Target, immunity protein 22 of a Bacillales polymorphic toxin system: MAIYYFLFEAIPHEDNPERKEYSGAFVNCWVNSSDVNFALKSATSYVNDQGWEIIDVDEQNIVNRERYEEDDELEESLDCFDQAVNLGISAIFYTWPYDD

Starting binder, a nanobody (VHH): EVQLQASGGGLVQAGGSLRLSCAASGSIYGIVAWAWYRQSPGKERELVAKSIFGSTKYADSVKGRFTISNDAAKNTVDLQMNSLKPEDTAVYYCNAFIPISGTSPGVLGSVWGQGTQVTVSS

The two are predicted to dock like this:
Amino acid sequence: MAIYYFLFEAIPHEDNPERKEYSGAFVNCWVNSSDVNFALKSATSYVNDQGWEIIDVDEQNIVNRERYEEDDELEESLDCFDQAVNLGISAIFYTWPYDD
Amino acid sequence: EVQLQASGGGLVQAGGSLRLSCAASGSIYGIVAWAWYRQSPGKERELVAKSIFGSTKYADSVKGRFTISNDAAKNTVDLQMNSLKPEDTAVYYCNAFIPISGTSPGVLGSVWGQGTQVTVSS
């Protein structure tokens, strides 16, 4: 009965069409769960199902709505938090192209 | 176009401290992540510290000695380096991930600064 927040770094799977354009992503993920281990499993499965391989877990915390409510810059995160409350999981992918 | 300018390098005795700073200039609309890398002669560039959405991580070799911090209002990131060792001698590079204007939401660009030399003498 908590919302878990994860920050991942990910790379696209070999068969992911996005691999042609993007080399990596930061992923913010919110999961409604009673257990951190189930939350991590759900987040990991969700990201993998989108065609991305997680290479680092940079943060994992229990979060509450209050963290996001009073900061206009966090509106998108607040929407994702509420989506996780209502639908079980939400994520935002921030991708970047191959380099240089 | 965004440019990064790193500064604060120099010569210091072992056990000493330095503070590196990296400033972003240009059309900046929020920086998502910062990193410091270093490169010693004959070695590949290695991650020293990173800050991604405010979450910080460090290479094992610098944990407890180096601290990354950023100032969103100034669009700067610093690296406080304490208890320096000769092994920390390297060129230090800053890197930032910044939203690309005129593209799909959630697409970032990676920008690199010029290196700054840190030399730690015994």

Residues are numbered sequentially along each chain, without an antibody scheme. All structures and changes in binding were computed, and none was measured.

The site lay mainly on the target's strands, where a hydrophobic patch (L7, F26, Y94, W96) adjoined an acidic one (E9, D56, D58, E59). The binder covered the former with V32 and A33 of CDR1, I52 and F53 of CDR2, and F97 and L108 of CDR3, while K50 of CDR2 formed salt bridges with target E9, D56 and D58. The starting design was the first incumbent, against which replacements in the binder were compared.

## Trial 1

F53L/S55F/G106S was likely a large setback. F53 had packed against target L7, N28 and Y94, while S55 and G106 had hydrogen-bonded to the backbones of target D58 and T95, respectively. The variant could not be placed confidently. Losing a ring at 53 or a hydroxyl at 55 may have contributed, but the effects were inseparable.

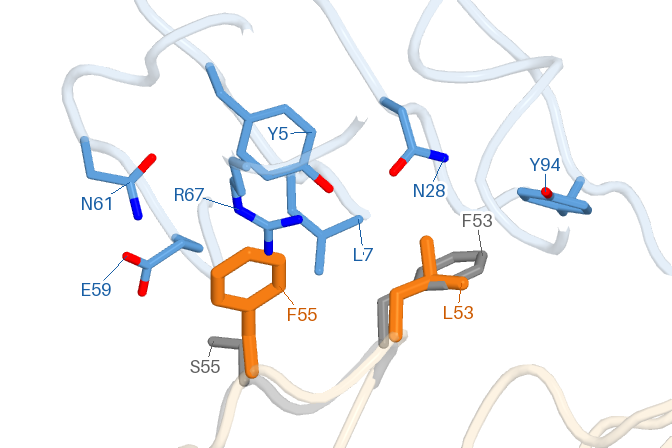
S55F and F53L near target L7, N28, E59 and Y94, with old side chains gray, new ones orange and target residues blue. In every panel, a dashed line is a polar contact in that particular model; the text counts only contacts that most of the models share.

## Trial 2

For I52W, predicted binding was far lower. The isoleucine had sat against target L7, E9 and F26, and no reliable pose emerged with tryptophan. The much larger indole probably did not fit that space.

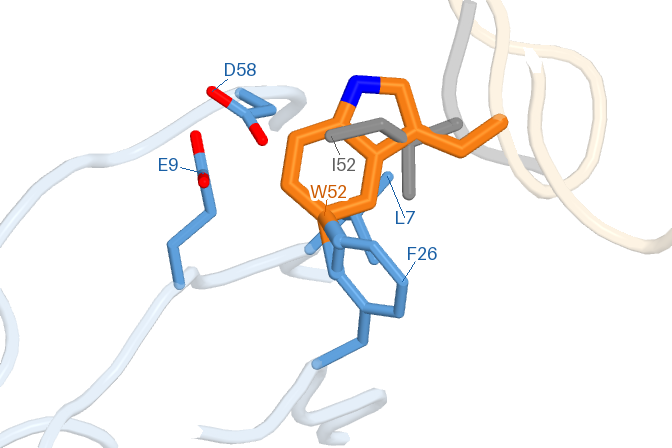
I52W with target L7, E9, F26 and D58.

## Trial 3

F53L/K57R/F97K was tried; binding dropped sharply, per the model. K57 had rested on target D58, and F97 on target F26 and W96. The variant's position was uncertain. Arginine preserved the charge at 57, so the likelier causes were the lost aromatic rings and a lysine facing hydrophobic surface.

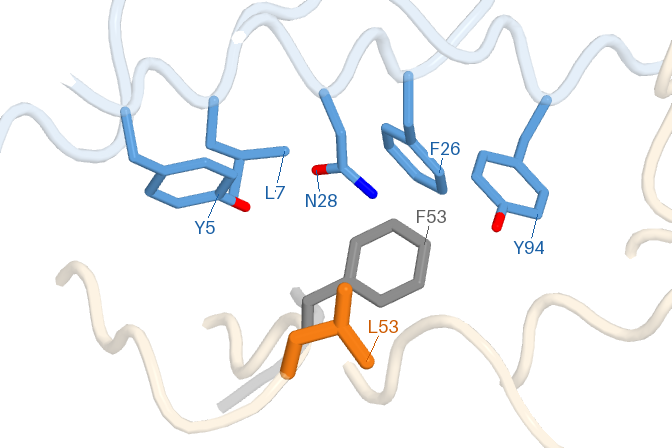
F53L, laid onto the earlier pose, with target L7, F26, N28 and Y94.

## Trial 4

With the incumbent as the baseline, S55R/F97K/L108I greatly lowered predicted affinity. L108 had packed against target F26, Y94 and W96 and paired its backbone with target T95. No dependable pose was found. F97K recurred here, but branching close to the backbone at 108 or a long arginine at 55 could also have interfered.

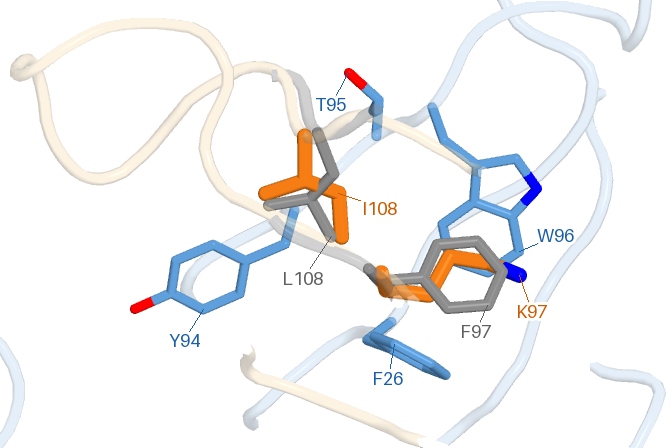
L108I and F97K with target F26, Y94, T95 and W96.

## Trial 5

L108N was likely a major setback. Asparagine is close to leucine in size but polar, and this replacement alone left the complex without a convincing pose. The target's aromatic cluster apparently needed a nonpolar partner here.

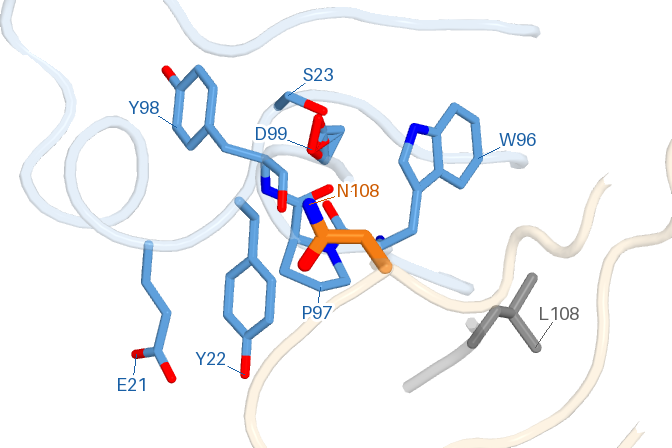
L108N, laid onto the earlier pose, with target Y22, W96, P97 and neighbors.

## Trial 6

For G106Q, predicted binding was higher. Glycine had offered only a backbone hydrogen bond to target T95. Glutamine kept it, packed against target I92 and Y94, and hydrogen-bonded to E76 in a target helix. A long side chain with a polar tip seemed to suit this spot, outweighing binder V107's lost contact with target Y22. The variant became the incumbent.

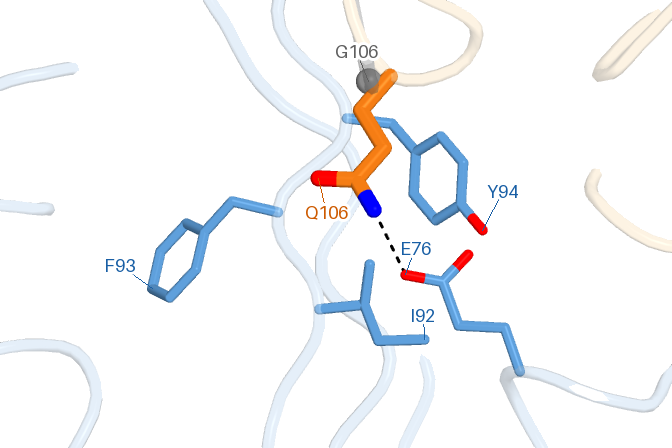
G106Q with target E76, I92, F93 and Y94.

## Trial 7

I52T/S55L/L108Y was tried; modelled binding fell steeply, and no pose was trustworthy. Threonine put a hydroxyl against target L7 and F26, and tyrosine added bulk where L108 had fitted. Leucine could not reproduce S55's hydrogen bonds, which in the incumbent reached target E59 as well as the D58 backbone. Any of these may have mattered.

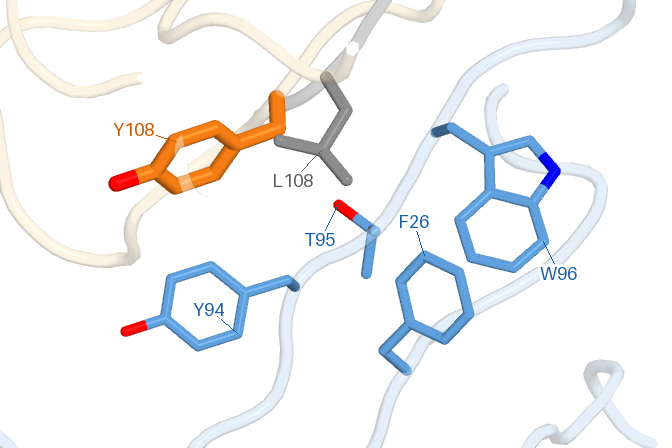
L108Y with target F26, Y94, T95 and W96.

## Trial 8

Relative to the incumbent, F97S/L108M/S110R greatly reduced predicted affinity. M108 retained the leucine's contacts, and R110 lay against target W96, whereas S110 had only grazed target D99. S97, however, lost target W96 and scarcely reached F26. The missing phenyl ring was a plausible cause, although it was not tested alone.

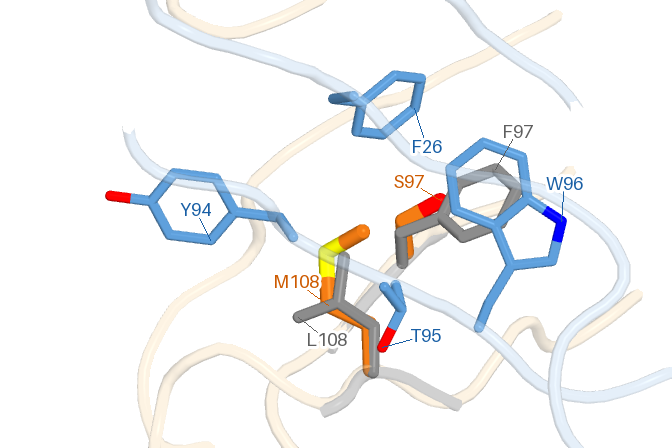
L108M and F97S with target F26, Y94, T95 and W96.

## Trial 9

S110G was likely a substantial setback. The serine's faint contact with target D99 disappeared, and binder F53 gained contact with target F26. These small changes did not explain the result; glycine may have made CDR3 too flexible.

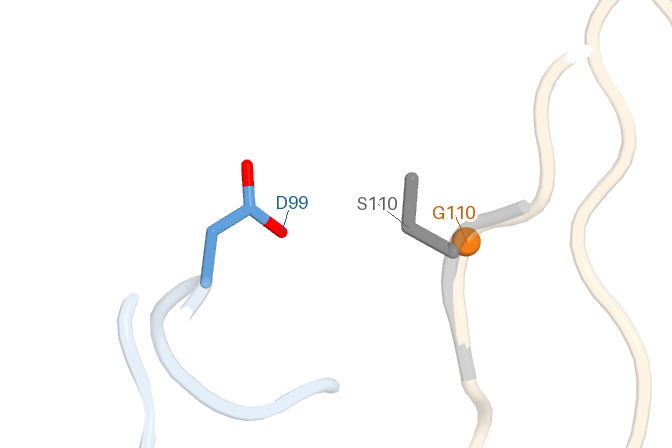
S110G with target D99.

## Trial 10

For I52V/S55P/F97Y, computed binding was much lower. V52 kept target L7 and F26 but no longer reached E9. P55 still touched target E59 but lost the serine's hydrogen bonds, while Y97 preserved the phenylalanine's packing. Binder F53 also exchanged target N28 for F26. The visible losses thus pointed to CDR2, without singling out a replacement.

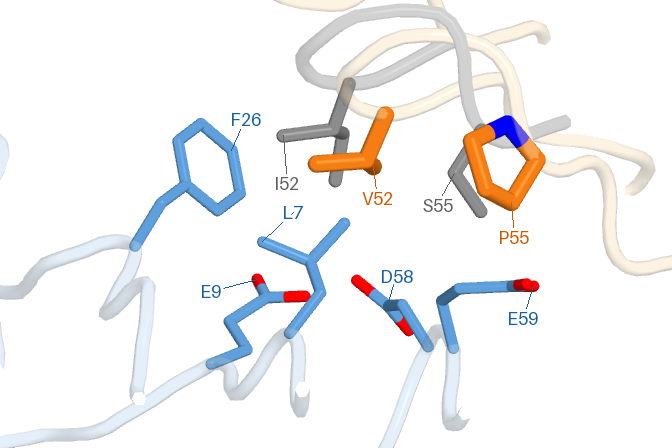
I52V and S55P with target L7, E9, F26, D58 and E59.

## Trial 11

F97L/Q106V/L108K was tried; binding dropped heavily, per the model, and the binder adopted a different pose. L97 met target Y94 and W96 instead of F26 and W96. V106 lost target E76 and paired with the backbone of target A91 and F93. K108 took roughly the former place of Q106, against target I92 and Y94, and formed a salt bridge with E76. CDR3 appeared to have slipped along the strand, and the new charge pair evidently did not compensate.

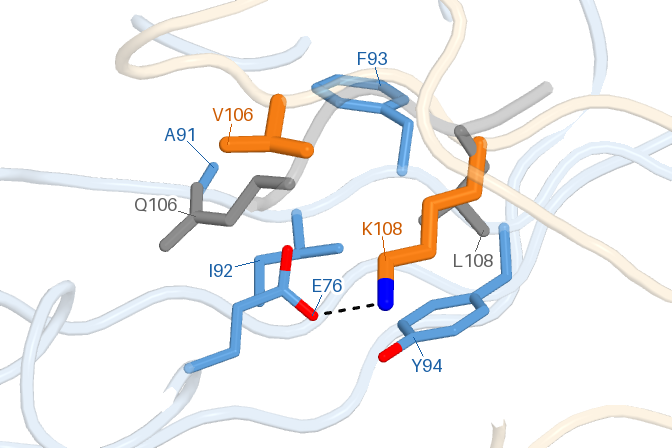
L108K and Q106V, with the old binder laid onto the new pose, near target E76, A91, I92, F93 and Y94.

## Trial 12

Against the incumbent, V32F/S55N/Q106I lowered predicted affinity considerably. F32 contacted target Y94 instead of F26, and N55 touched target L7 and E59 without the serine's hydrogen bonds. I106 kept target Y94 but lost E76, I92 and the backbone bond to T95. Gains elsewhere, including a salt bridge from binder K57 to target D58, seemingly could not offset these losses.

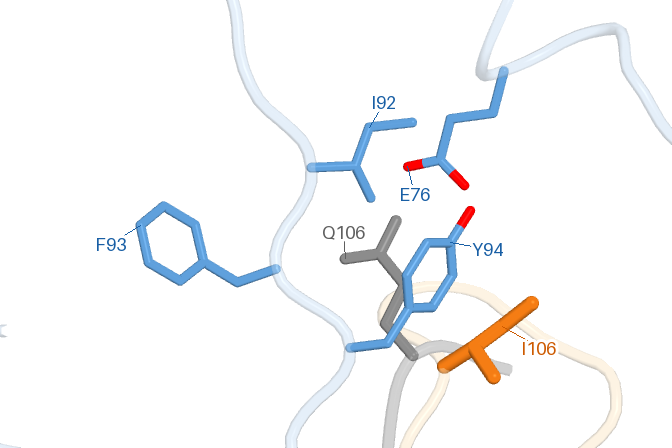
Q106I with target E76, I92, F93 and Y94.

## Trial 13

I31V/K57R/Q106R was likely an improvement. Position 31 made no stable target contact before or after. R57 kept the lysine's salt bridge with target D56 and hydrogen bond to the target V57 backbone, and added a salt bridge with D58. R106 preserved the glutamine's packing and backbone pairing while turning the hydrogen bond with target E76 into a salt bridge. Binder V107 regained target Y22, and S55 lost its bond to the target D58 backbone. Better charge pairing probably explained the gain, though neither arginine was tested alone. This variant became the incumbent.

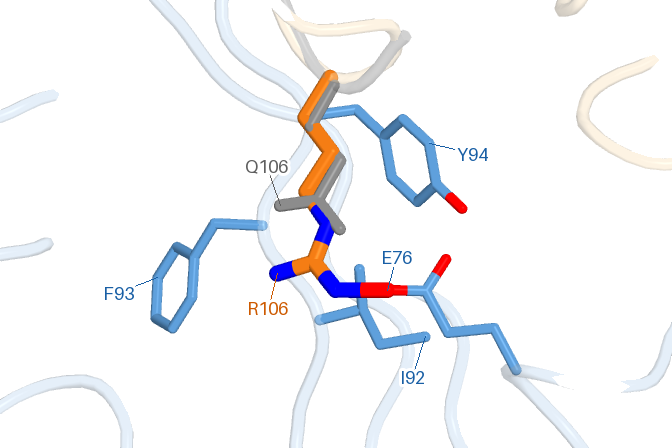
Q106R with target E76, I92, F93 and Y94.

## Trial 14

For V107I, predicted binding was about steady. Both residues packed against Y22 in a target loop, so the extra carbon apparently added little. The incumbent was retained.

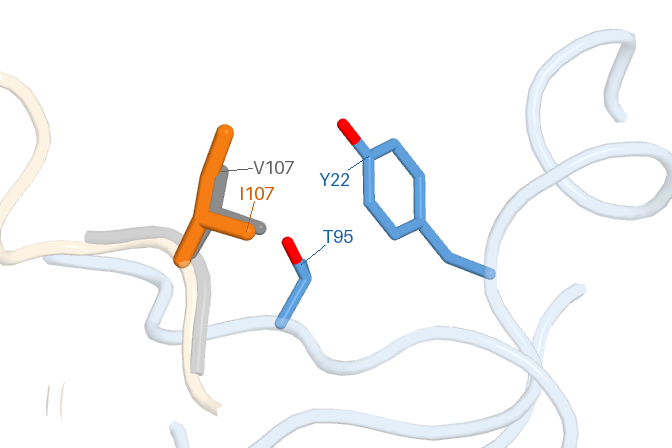
V107I with target Y22 and T95.

## Trial 15

I100A was tried; binding held roughly steady, per the model. Neither side chain at this CDR3 position engaged the target consistently, which may explain the tolerance. Binder S55 recovered its bond to the target D58 backbone, and V107 lost target Y22. The replacement was not carried forward.

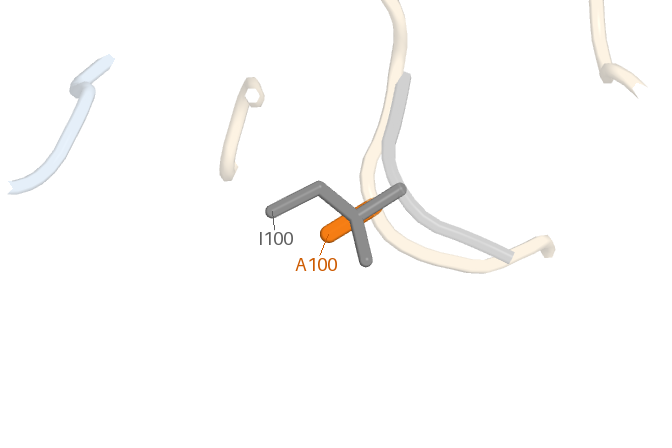
I100A, with no target residue close enough to be drawn.

## Trial 16

With the incumbent as the baseline, L108G sharply lowered predicted affinity. Glycine removed the side chain that had filled the space among target F26, Y94 and W96, and the binder could no longer be placed reliably. As with asparagine, the loss of hydrophobic packing was the probable cause.

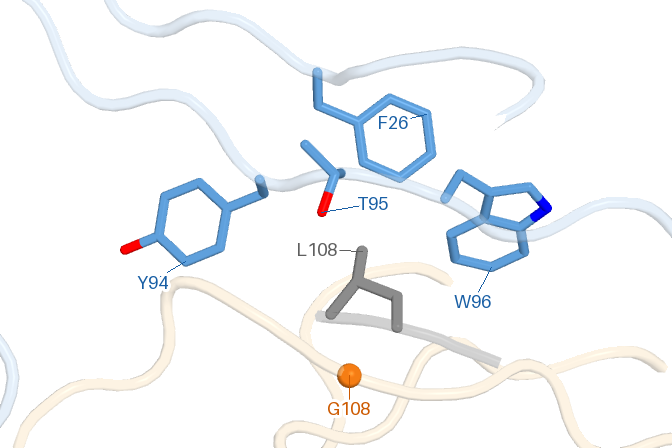
L108G with target F26, Y94, T95 and W96.

## Trial 17

F53Y was likely a large setback. Phenylalanine had packed against target L7, N28 and Y94, whereas tyrosine lost L7 and only brushed the others. Nearby, binder I52 gained target D58, and S55 traded its hydrogen bond with target E59 for one to the D58 backbone. There seemed to be no room for the added hydroxyl.

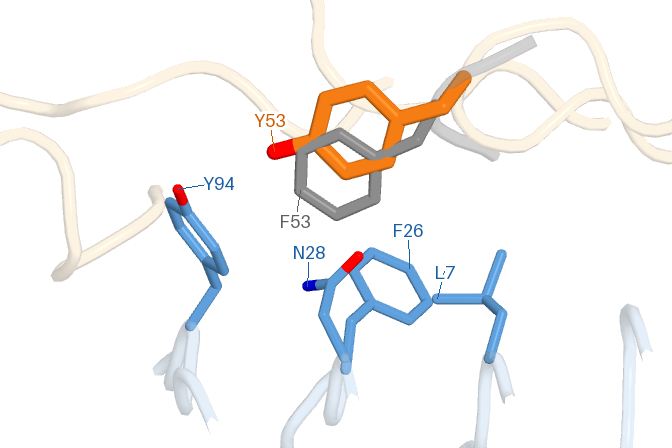
F53Y with target L7, F26, N28 and Y94.

## Trial 18

For S55L, predicted binding was lower. Leucine packed against target Y5, L7 and E59 but gave up the hydrogen bond to E59, and binder R57 lost its salt bridge with target D56. Extra nonpolar contact appeared a poor exchange beside this acidic stretch, and the incumbent stood.

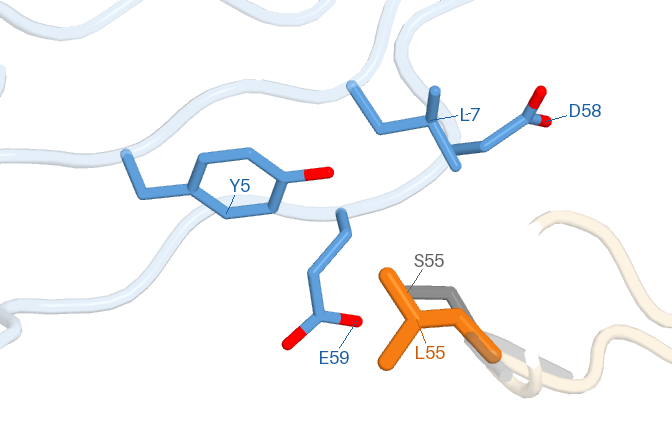
S55L with target Y5, L7, D58 and E59.

## Final design and target preferences

The best design came from trial 13 and differed from the start by I31V/K57R/G106R. Its interface was modelled with confidence, and its predicted binding was far better than the starting nanobody's.

Final sequence: EVQLQASGGGLVQAGGSLRLSCAASGSIYGVVAWAWYRQSPGKERELVAKSIFGSTRYADSVKGRFTISNDAAKNTVDLQMNSLKPEDTAVYYCNAFIPISGTSPRVLGSVWGQGTQVTVSS

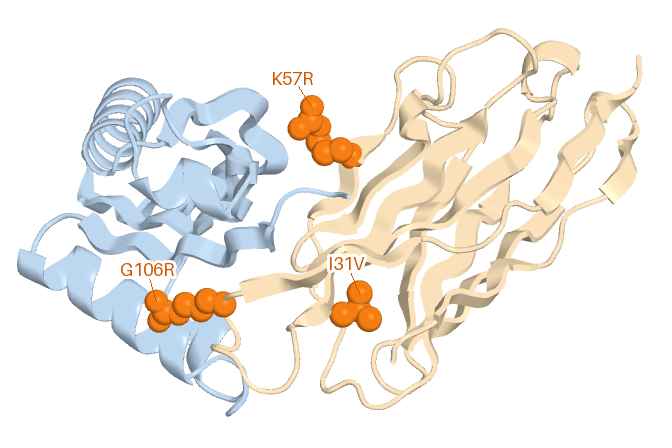
The final complex, with the target pale blue, the binder pale orange and side chains that differ from the start as orange spheres.

The predictions favored a closely fitted hydrophobic center: binder I52 and F53 around target L7, and F97 and L108 against target F26 and W96, supported by V32 and A33. Single replacements argued against tryptophan at 52, tyrosine at 53, and asparagine or glycine at 108. Evidence for keeping F97 came only from combined replacements.

Around that center, the predictions favored polar and positive partners for the target's acids: binder K50 and R57 at the D56/D58 patch, and a small serine at 55 beside E59. Binder position 106 was best served by a long side chain, glutamine or arginine, that crossed target I92 and Y94 to reach E76 while the backbone at 106 and 108 stayed paired with target T95. Binder positions 100 and 107 tolerated the replacements tried, whereas leucine at 55 and glycine at 110 were predicted to weaken binding.